A nanobody against the ribosomal silencing factor RsfS

Our target is RsfS from Pseudomonadota, a bacterial protein that keeps the ribosomal subunits from joining. The site spans strands, loops and helices near the C-terminus, and mixes aliphatic and aromatic side chains with acidic ones.

Here is the target: MSFVSEAENPLVLPANLSPAEVLAAVVKALEDKKAVDVVTLDLAGRTPLADFMVIATGNSDRQVKALADAVEEATRDMGIKGMRPEGLTTCHWVLMDLGDVIVHLFLPEARQFYNLEKLWTAPASEAFEADQ

And here is the starting nanobody: QVQLVESGGGLVQAGGSLRLSCAASGRLRLILVIGWFRQAPGKERESVAAIDWWVGNTHYADSVKGRFTISRDNSKNTVYLQMNSLKPEDTAVYYCAAGVPNPDSGPPLKVYWGQGTQVTVSS

Modelled complex:
């Protein structure tokens, strides 16, 4: 048996795939699965690291899993390979890095606690207070 | 995996200025926030300033407001701490830290630390 559990496959993005096309597919997949409070942040002019961030809520761990699966399937159908969701163990917060688009999926309480749209203001020092 | 390397520390007279740099590498798209911390001998590490990675909002400790400025160079993946009007009480090892998601382990964020850079302010 050959299994490389800790090996990471590199993210593969088709050359002709625009960030806007990826964003549209992600948002559609989330809406089709009844995601709550889908928010898109346009990062143009703020950072070269990505073009969009998408934040959405699922009302249960099962719905968060279904949202993640829908996004993964839709983007795989576009030819994106090697994306590995993080956070699927609990589905309280799932992170999906699609290169030009970064997706965060939350349960409601986790979304309120982290509040990524505003994480970087008043509670930033609290985010650092825990030792590793 | 995020790596942080600080630079720019040194010895400076009171009233002087230094600019610290924090160069980030690795999985940069995981970073949510970069902060500067400092620790003087016999004291607890304290937050100095923080900047969000994506939007650029800043936050400062009261003891440094108006004297220190945190900023980010969007092209170099580098965060700076401009320290003006330095005082002997600013003497410390300054650390850069990056907060990244920790989704399977719960709050708070996972924190990656730099090695630290010494700042000494002489009277």

We number each chain sequentially, without an antibody numbering scheme. Every structure and every change in binding is computed, not measured. Each mutant is made from the best design so far, which we call the template, and replacements are always in the binder.

1. We begin with W54Y+D104G. In CDR2, W54 lies against target L43, T47, L49, A50, M53 and I102, while D104 in CDR3 touches target G87 and T89. For this binder, the pair is predicted to hinder binding, so the template stays. Y54 keeps that patch except for A50, G104 only grazes target H92, and binder L32 and L109 lose target W93. The smaller ring may fill this mostly hydrophobic patch less well, although the glycine could contribute.

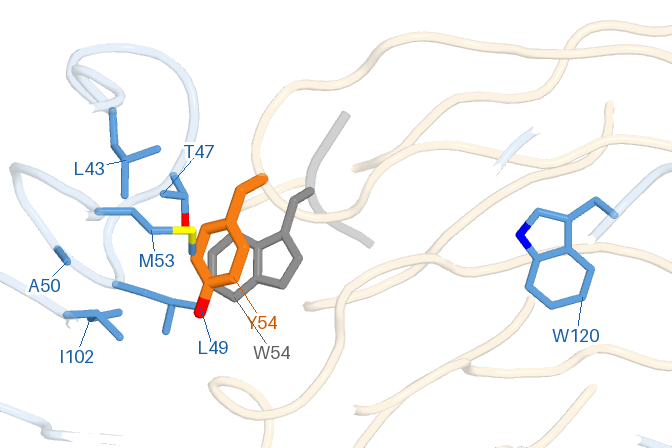
W54Y beside target L43, T47, L49, M53 and I102, with the old side chain gray, the new one orange and target residues blue, as in all the close-ups. In every panel, a dashed line is a polar contact in that particular model; the text follows the consensus of the predictions, so the two can differ.

2. Next is A98I+P107L, both in CDR3. A98 just brushes target F128, and P107 rests on target F113. The mutant is predicted to be neither stronger nor weaker, and we keep the template. Neither new side chain finds a steady partner, which suggests that the proline's contact is dispensable.

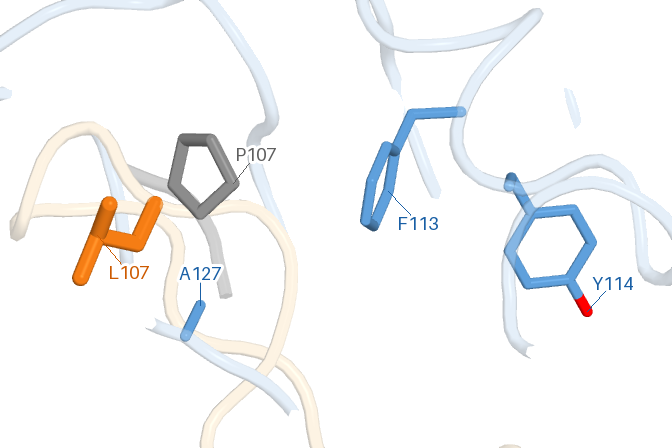
P107L with target F113, Y114 and A127.

3. Now take L32P+V33I+L109Y+Y112H. In CDR1, L32 contacts target W93 and L119 and makes a backbone hydrogen bond to W120, while V33 meets target F128. In CDR3, L109 touches target W93 and A127, and Y112 has no regular partner. Predicted affinity falls sharply, and the template stands. No reliable pose emerges. Proline may distort the backbone of CDR1, but any of the replacements could share the blame.

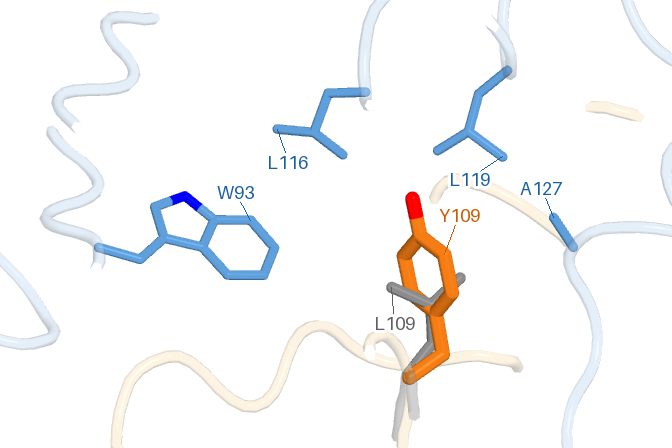
L109Y with target W93, L116, L119 and A127.

4. Consider R29K+P101A. R29 in CDR1 lies against target L49 and I102 and forms a salt bridge with D97; P101 in CDR3 touches target W93 and L95. The prediction here is affinity-enhancing, and this mutant becomes the template. K29 retains the salt bridge and adds hydrogen bonds to the backbone of target L49 and G99. A101 keeps W93, and binder N57 gains a bond to the backbone of target W120. Lysine may fit more neatly while preserving the charge, but we cannot separate its effect from alanine's.

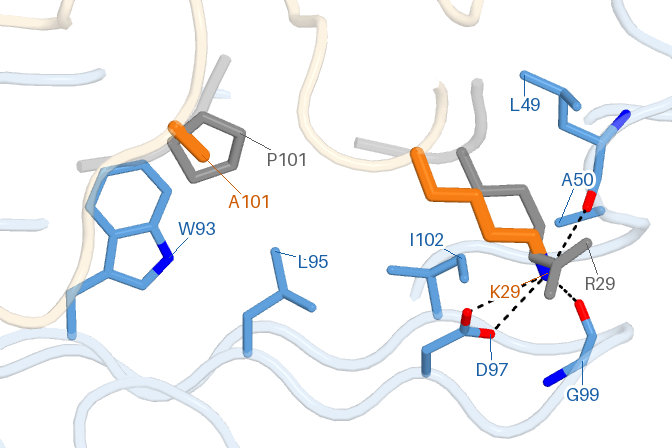
R29K+P101A with target L49, W93, L95, D97, G99 and I102.

5. With K29N+W54I, we replace the lysine paired with target D97 and the tryptophan covering the target patch around L43 and M53. Together they are predicted to hinder binding severely, so neither is kept. The model cannot place the binder with confidence. Asparagine lacks lysine's charge and reach, and isoleucine lacks the broad ring, so two anchors may be lost at once.

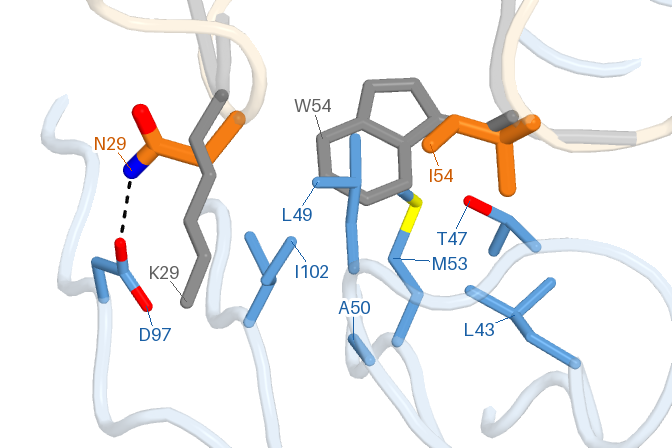
K29N+W54I with target L43, L49, M53, D97 and I102.

6. In D52N+P107N, the CDR2 aspartate starts against target L119, and the proline against target F113. The mutant comes out about equal in predicted strength, leaving the template unchanged. N52 bonds to the backbone of target L119 and touches W120, while N107 has no lasting contact. Gains and losses along CDR3 may cancel, and position 52 does not appear to need its charge.

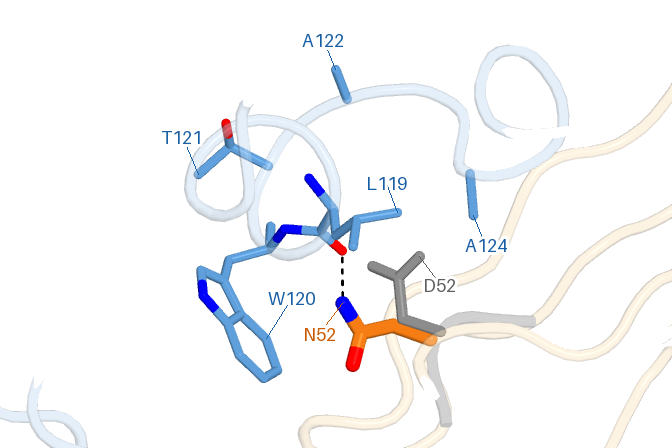
D52N with target L119, W120 and A124.

7. We turn to I34A+P103K. I34 in CDR1 scarcely reaches target F128, and P103 in CDR3 sits on target W93. Computed affinity drops steeply, and we discard both replacements. K103 lies against target E86 and G87 instead of W93, without forming a salt bridge. Losing the proline's fit against the aromatic ring may be costly, and the small A34 could also leave the nanobody's own core underfilled.

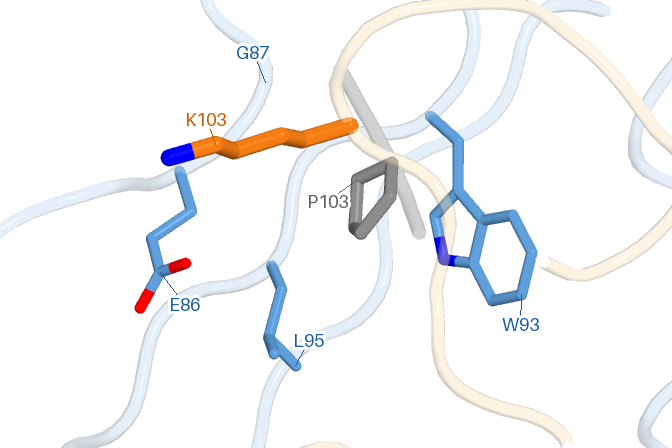
P103K with target E86, G87, W93 and L95.

8. Here we have L30Y+W54F+L109N+V111I. L30 touches target L95, and W54 covers its usual patch. L109 contacts target W93, Y114 and A127, and V111 meets target F128 and D131. We annotate the set as strongly affinity-reducing in the prediction, and retain the template. There is no dependable pose to inspect. A smaller ring at 54 and a polar group at 109 plausibly weaken hydrophobic packing, though neither is tested alone.

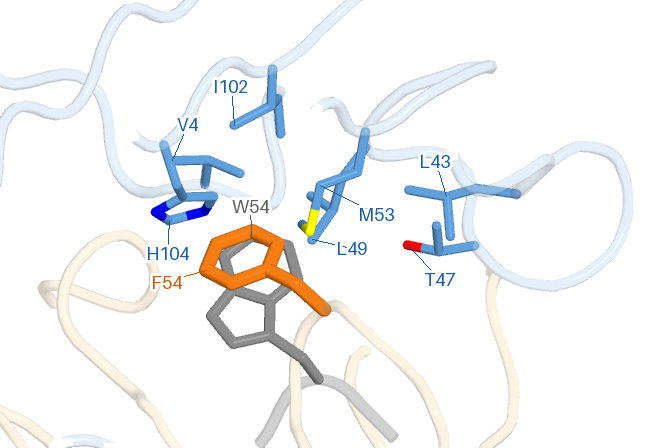
W54F with target L43, T47, L49, M53 and I102.

9. The next mutant is L30R+G99L. L30 in CDR1 rests on target L95, and G99 in CDR3 has only a glancing contact with target F128. These replacements are predicted to help binding, and both enter the template. R30 forms a salt bridge with target E86, and L99 packs against target A127 and F128. Either could explain the gain: one supplies a complementary charge, and the other adds nonpolar surface where there was no side chain.

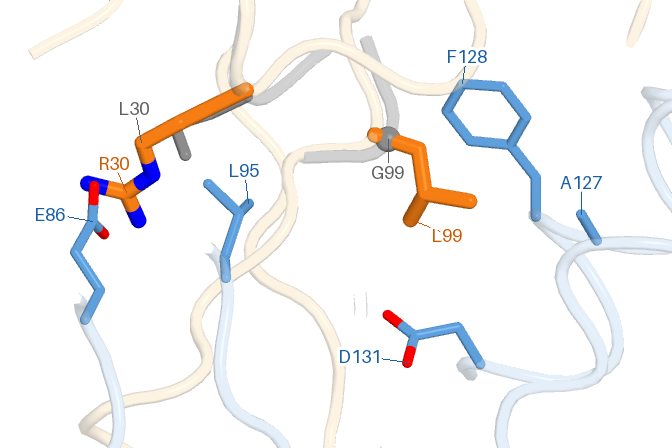
L30R+G99L with target E86, L95, A127 and F128.

10. Now comes L28F+A101G. L28 in CDR1 leans on target L49, and A101 on target W93. The mutant is predicted to be a much weaker binder, so the template holds. Its placement is too uncertain to read contacts from. Phenylalanine might crowd L49, while glycine removes the methyl group at 101 and may loosen CDR3.

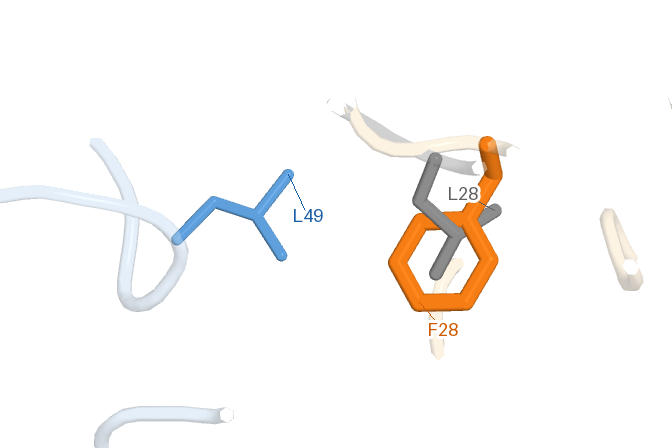
L28F beside target L49, with the mutant laid onto the template's pose.

11. Take I51F+D52S+W54S+D104N. I51 has no steady partner, D52 touches target W120, and W54 covers target L43, T47, L49 and M53. D104 bonds to the backbone of target G87, close to the like charge of E86. Expected affinity decreases greatly, and nothing is carried forward. No convincing complex is found. Serine cannot cover what tryptophan does, which may outweigh any relief from neutralizing D104.

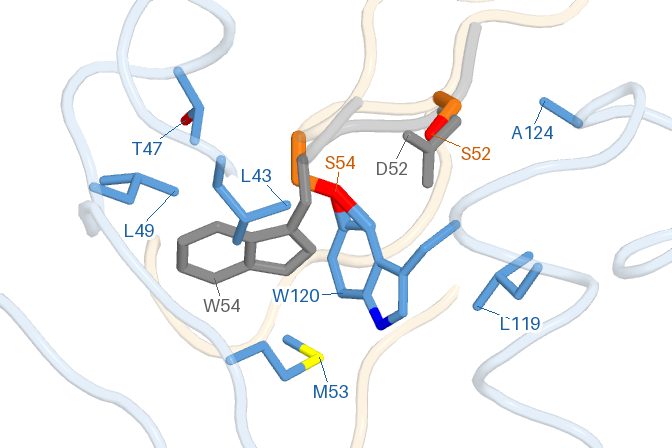
D52S+W54S with target L43, L49, M53, L119 and W120.

12. In L32I+P103S, the leucine begins against target L116 and L119, and the proline against target E86, W93 and L95. The predicted effect is strongly affinity-reducing, and the template remains. The binder shifts, leaving I32 on target W93 and S103 on E86 alone, while binder V33 loses target F128. Both original side chains may help seat the loops on hydrophobic surface.

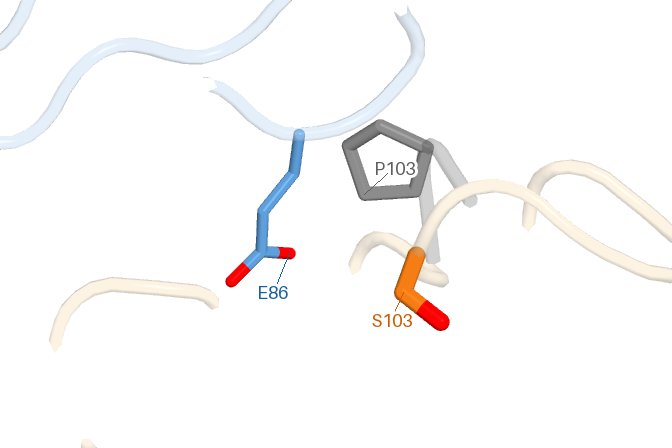
P103S beside target E86, with the old binder laid onto the new pose.

13. We move to R27G+L32R in CDR1. R27 makes a salt bridge with target E86, and L32 contacts target L116 and L119. For this binder, the combination is predicted to hinder binding badly, and we set it aside. The pose moves, G27 loses the salt bridge, and R32 lies against target W93 and Y114. A charged side chain probably suits the two leucines poorly, and the missing ion pair may add to the cost.

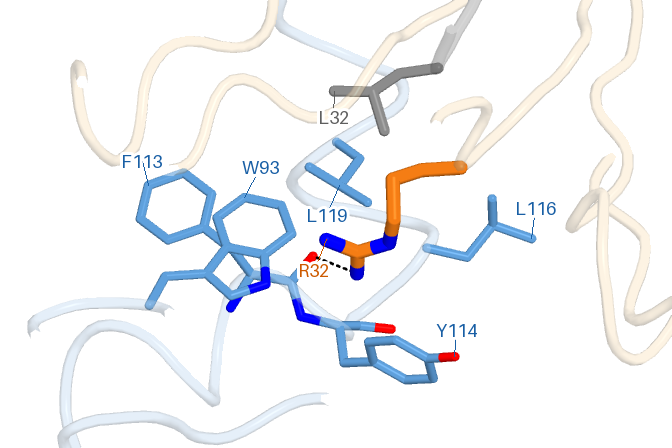
L32R with target W93, Y114, L116 and L119.

14. Consider R27E+L32I+V33G+P108L. R27 and L32 have the partners we just saw, V33 touches target A124 and F128, and P108 grazes target D131. This is predicted to be the weaker binder, so we stay with the template. In a shifted pose, E27 has no partner and G33 barely reaches target W120. I32 meets target W93, Y114 and L116, and L108 meets W93 and F113. That new packing apparently cannot repay the lost salt bridge and valine contacts.

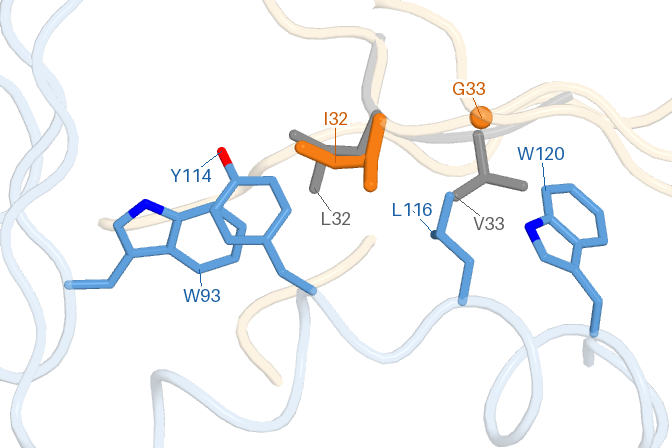
L32I+V33G with target W93, Y114, L116 and W120, the old binder laid onto the new pose.

15. Next we try L32F+P107L. L32 sits on target L116 and L119, and P107 on target F113 and Y114. Predicted affinity decreases, and the template is unchanged. F32 keeps both leucines and adds target W93 and H104, while L107 only skims target D131. The contacts do not clearly explain the loss. P107L was tolerated in mutant 2, on an earlier template, so the bulkier ring may be the poorer fit.

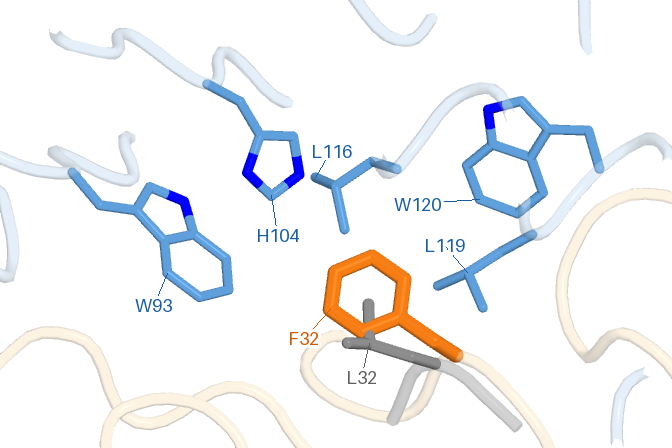
L32F with target W93, H104, L116 and L119.

16. Now for V33E+V55R+N57R+P103K. V33 contacts target A124 and F128. In CDR2, V55 touches target W120 and N57 bonds to its backbone, while P103 rests on target E86, W93 and L95. The set is computed to be heavily affinity-reducing, and we keep none of it. The model settles on no trustworthy pose. Putting charges onto these largely nonpolar contacts probably costs too much in lost hydration.

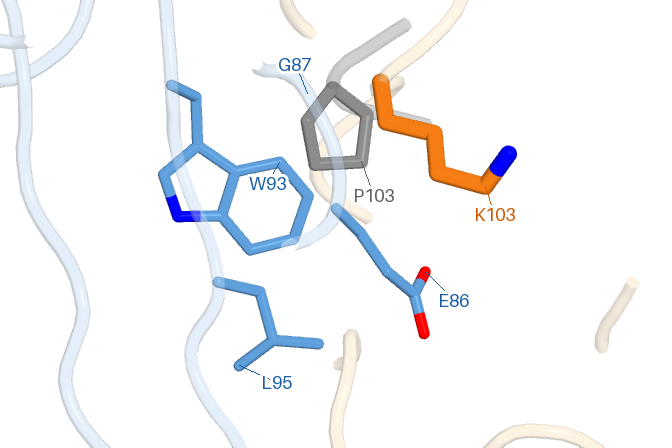
P103K with target E86, G87, W93 and L95.

17. Here is I34V+V55L+N102E+G106P. I34 has no steady target contact, and V55 touches target W120. In CDR3, N102 and G106 just brush target W93 and Y114, respectively. The combination is predicted to help binding and becomes the template. Of the new residues, only L55 has a regular partner, target E117. Elsewhere, binder R30 gains a salt bridge to target D97, D52 bonds to the backbone of target W120, and P108 reaches target W93. The benefit may be indirect, perhaps through proline stiffening CDR3.

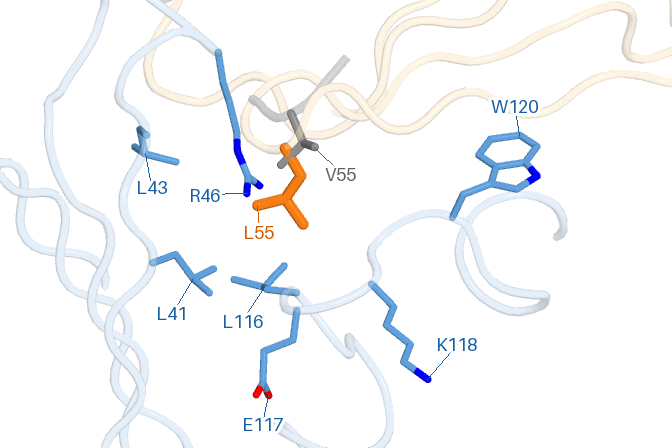
V55L with target L43, L116, E117 and W120.

18. We come to A50D+D104G. Binder A50 touches target W120, and D104 bonds to the backbone of target G87 beside the acidic E86. The mutant is predicted to be neither stronger nor weaker, so the template stays. D50 bonds to the backbone of target A124, but binder D52 loses its bond to W120. G104 gives up both a hydrogen bond and a likely repulsion. These trades may simply balance.

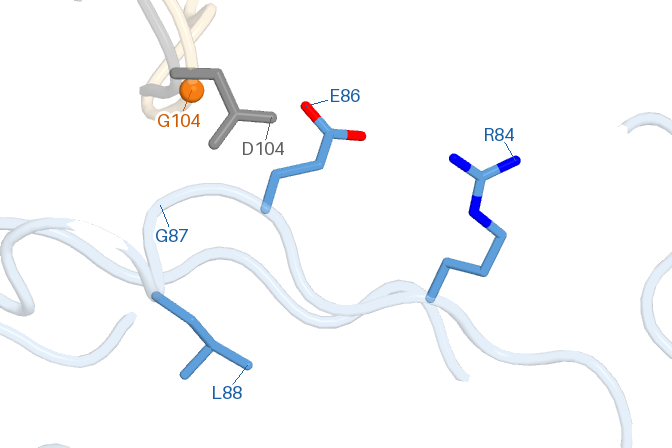
D104G with target R84, E86, G87 and L88.

The best design overall is mutant 17, which carries R29K+L30R+I34V+V55L+G99L+P101A+N102E+G106P. It is predicted to bind far better than the starting nanobody, with a confidently modelled interface.

Its sequence is: QVQLVESGGGLVQAGGSLRLSCAASGRLKRILVVGWFRQAPGKERESVAAIDWWLGNTHYADSVKGRFTISRDNSKNTVYLQMNSLKPEDTAVYYCAALVAEPDSPPPLKVYWGQGTQVTVSS

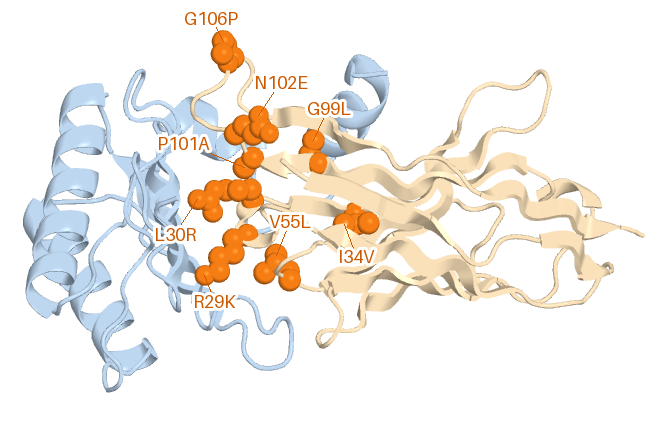
The final complex, with the target pale blue, the binder pale orange and side chains that differ from the start shown as orange spheres.

So what does this target want? The predictions favor positive charge in CDR1, with binder R27 and R30 facing target E86, and K29 and R30 facing target D97. They also favor well-fitted nonpolar side chains: tryptophan at binder 54 for the target patch around L43, L49 and M53, leucine at 32 for target L116 and L119, and proline at 103 for target W93 and L95. Binder A101 and L109 also meet W93, while V33, L99 and V111 gather around target F128.

Binder positions 50, 52, 104 and 107 look more tolerant. The predictions argue against shrinking W54, reshaping L32, replacing P103, removing the CDR1 charges, or putting charged groups on the hydrophobic contacts. Because every mutant combines replacements, these preferences remain inferences about single positions.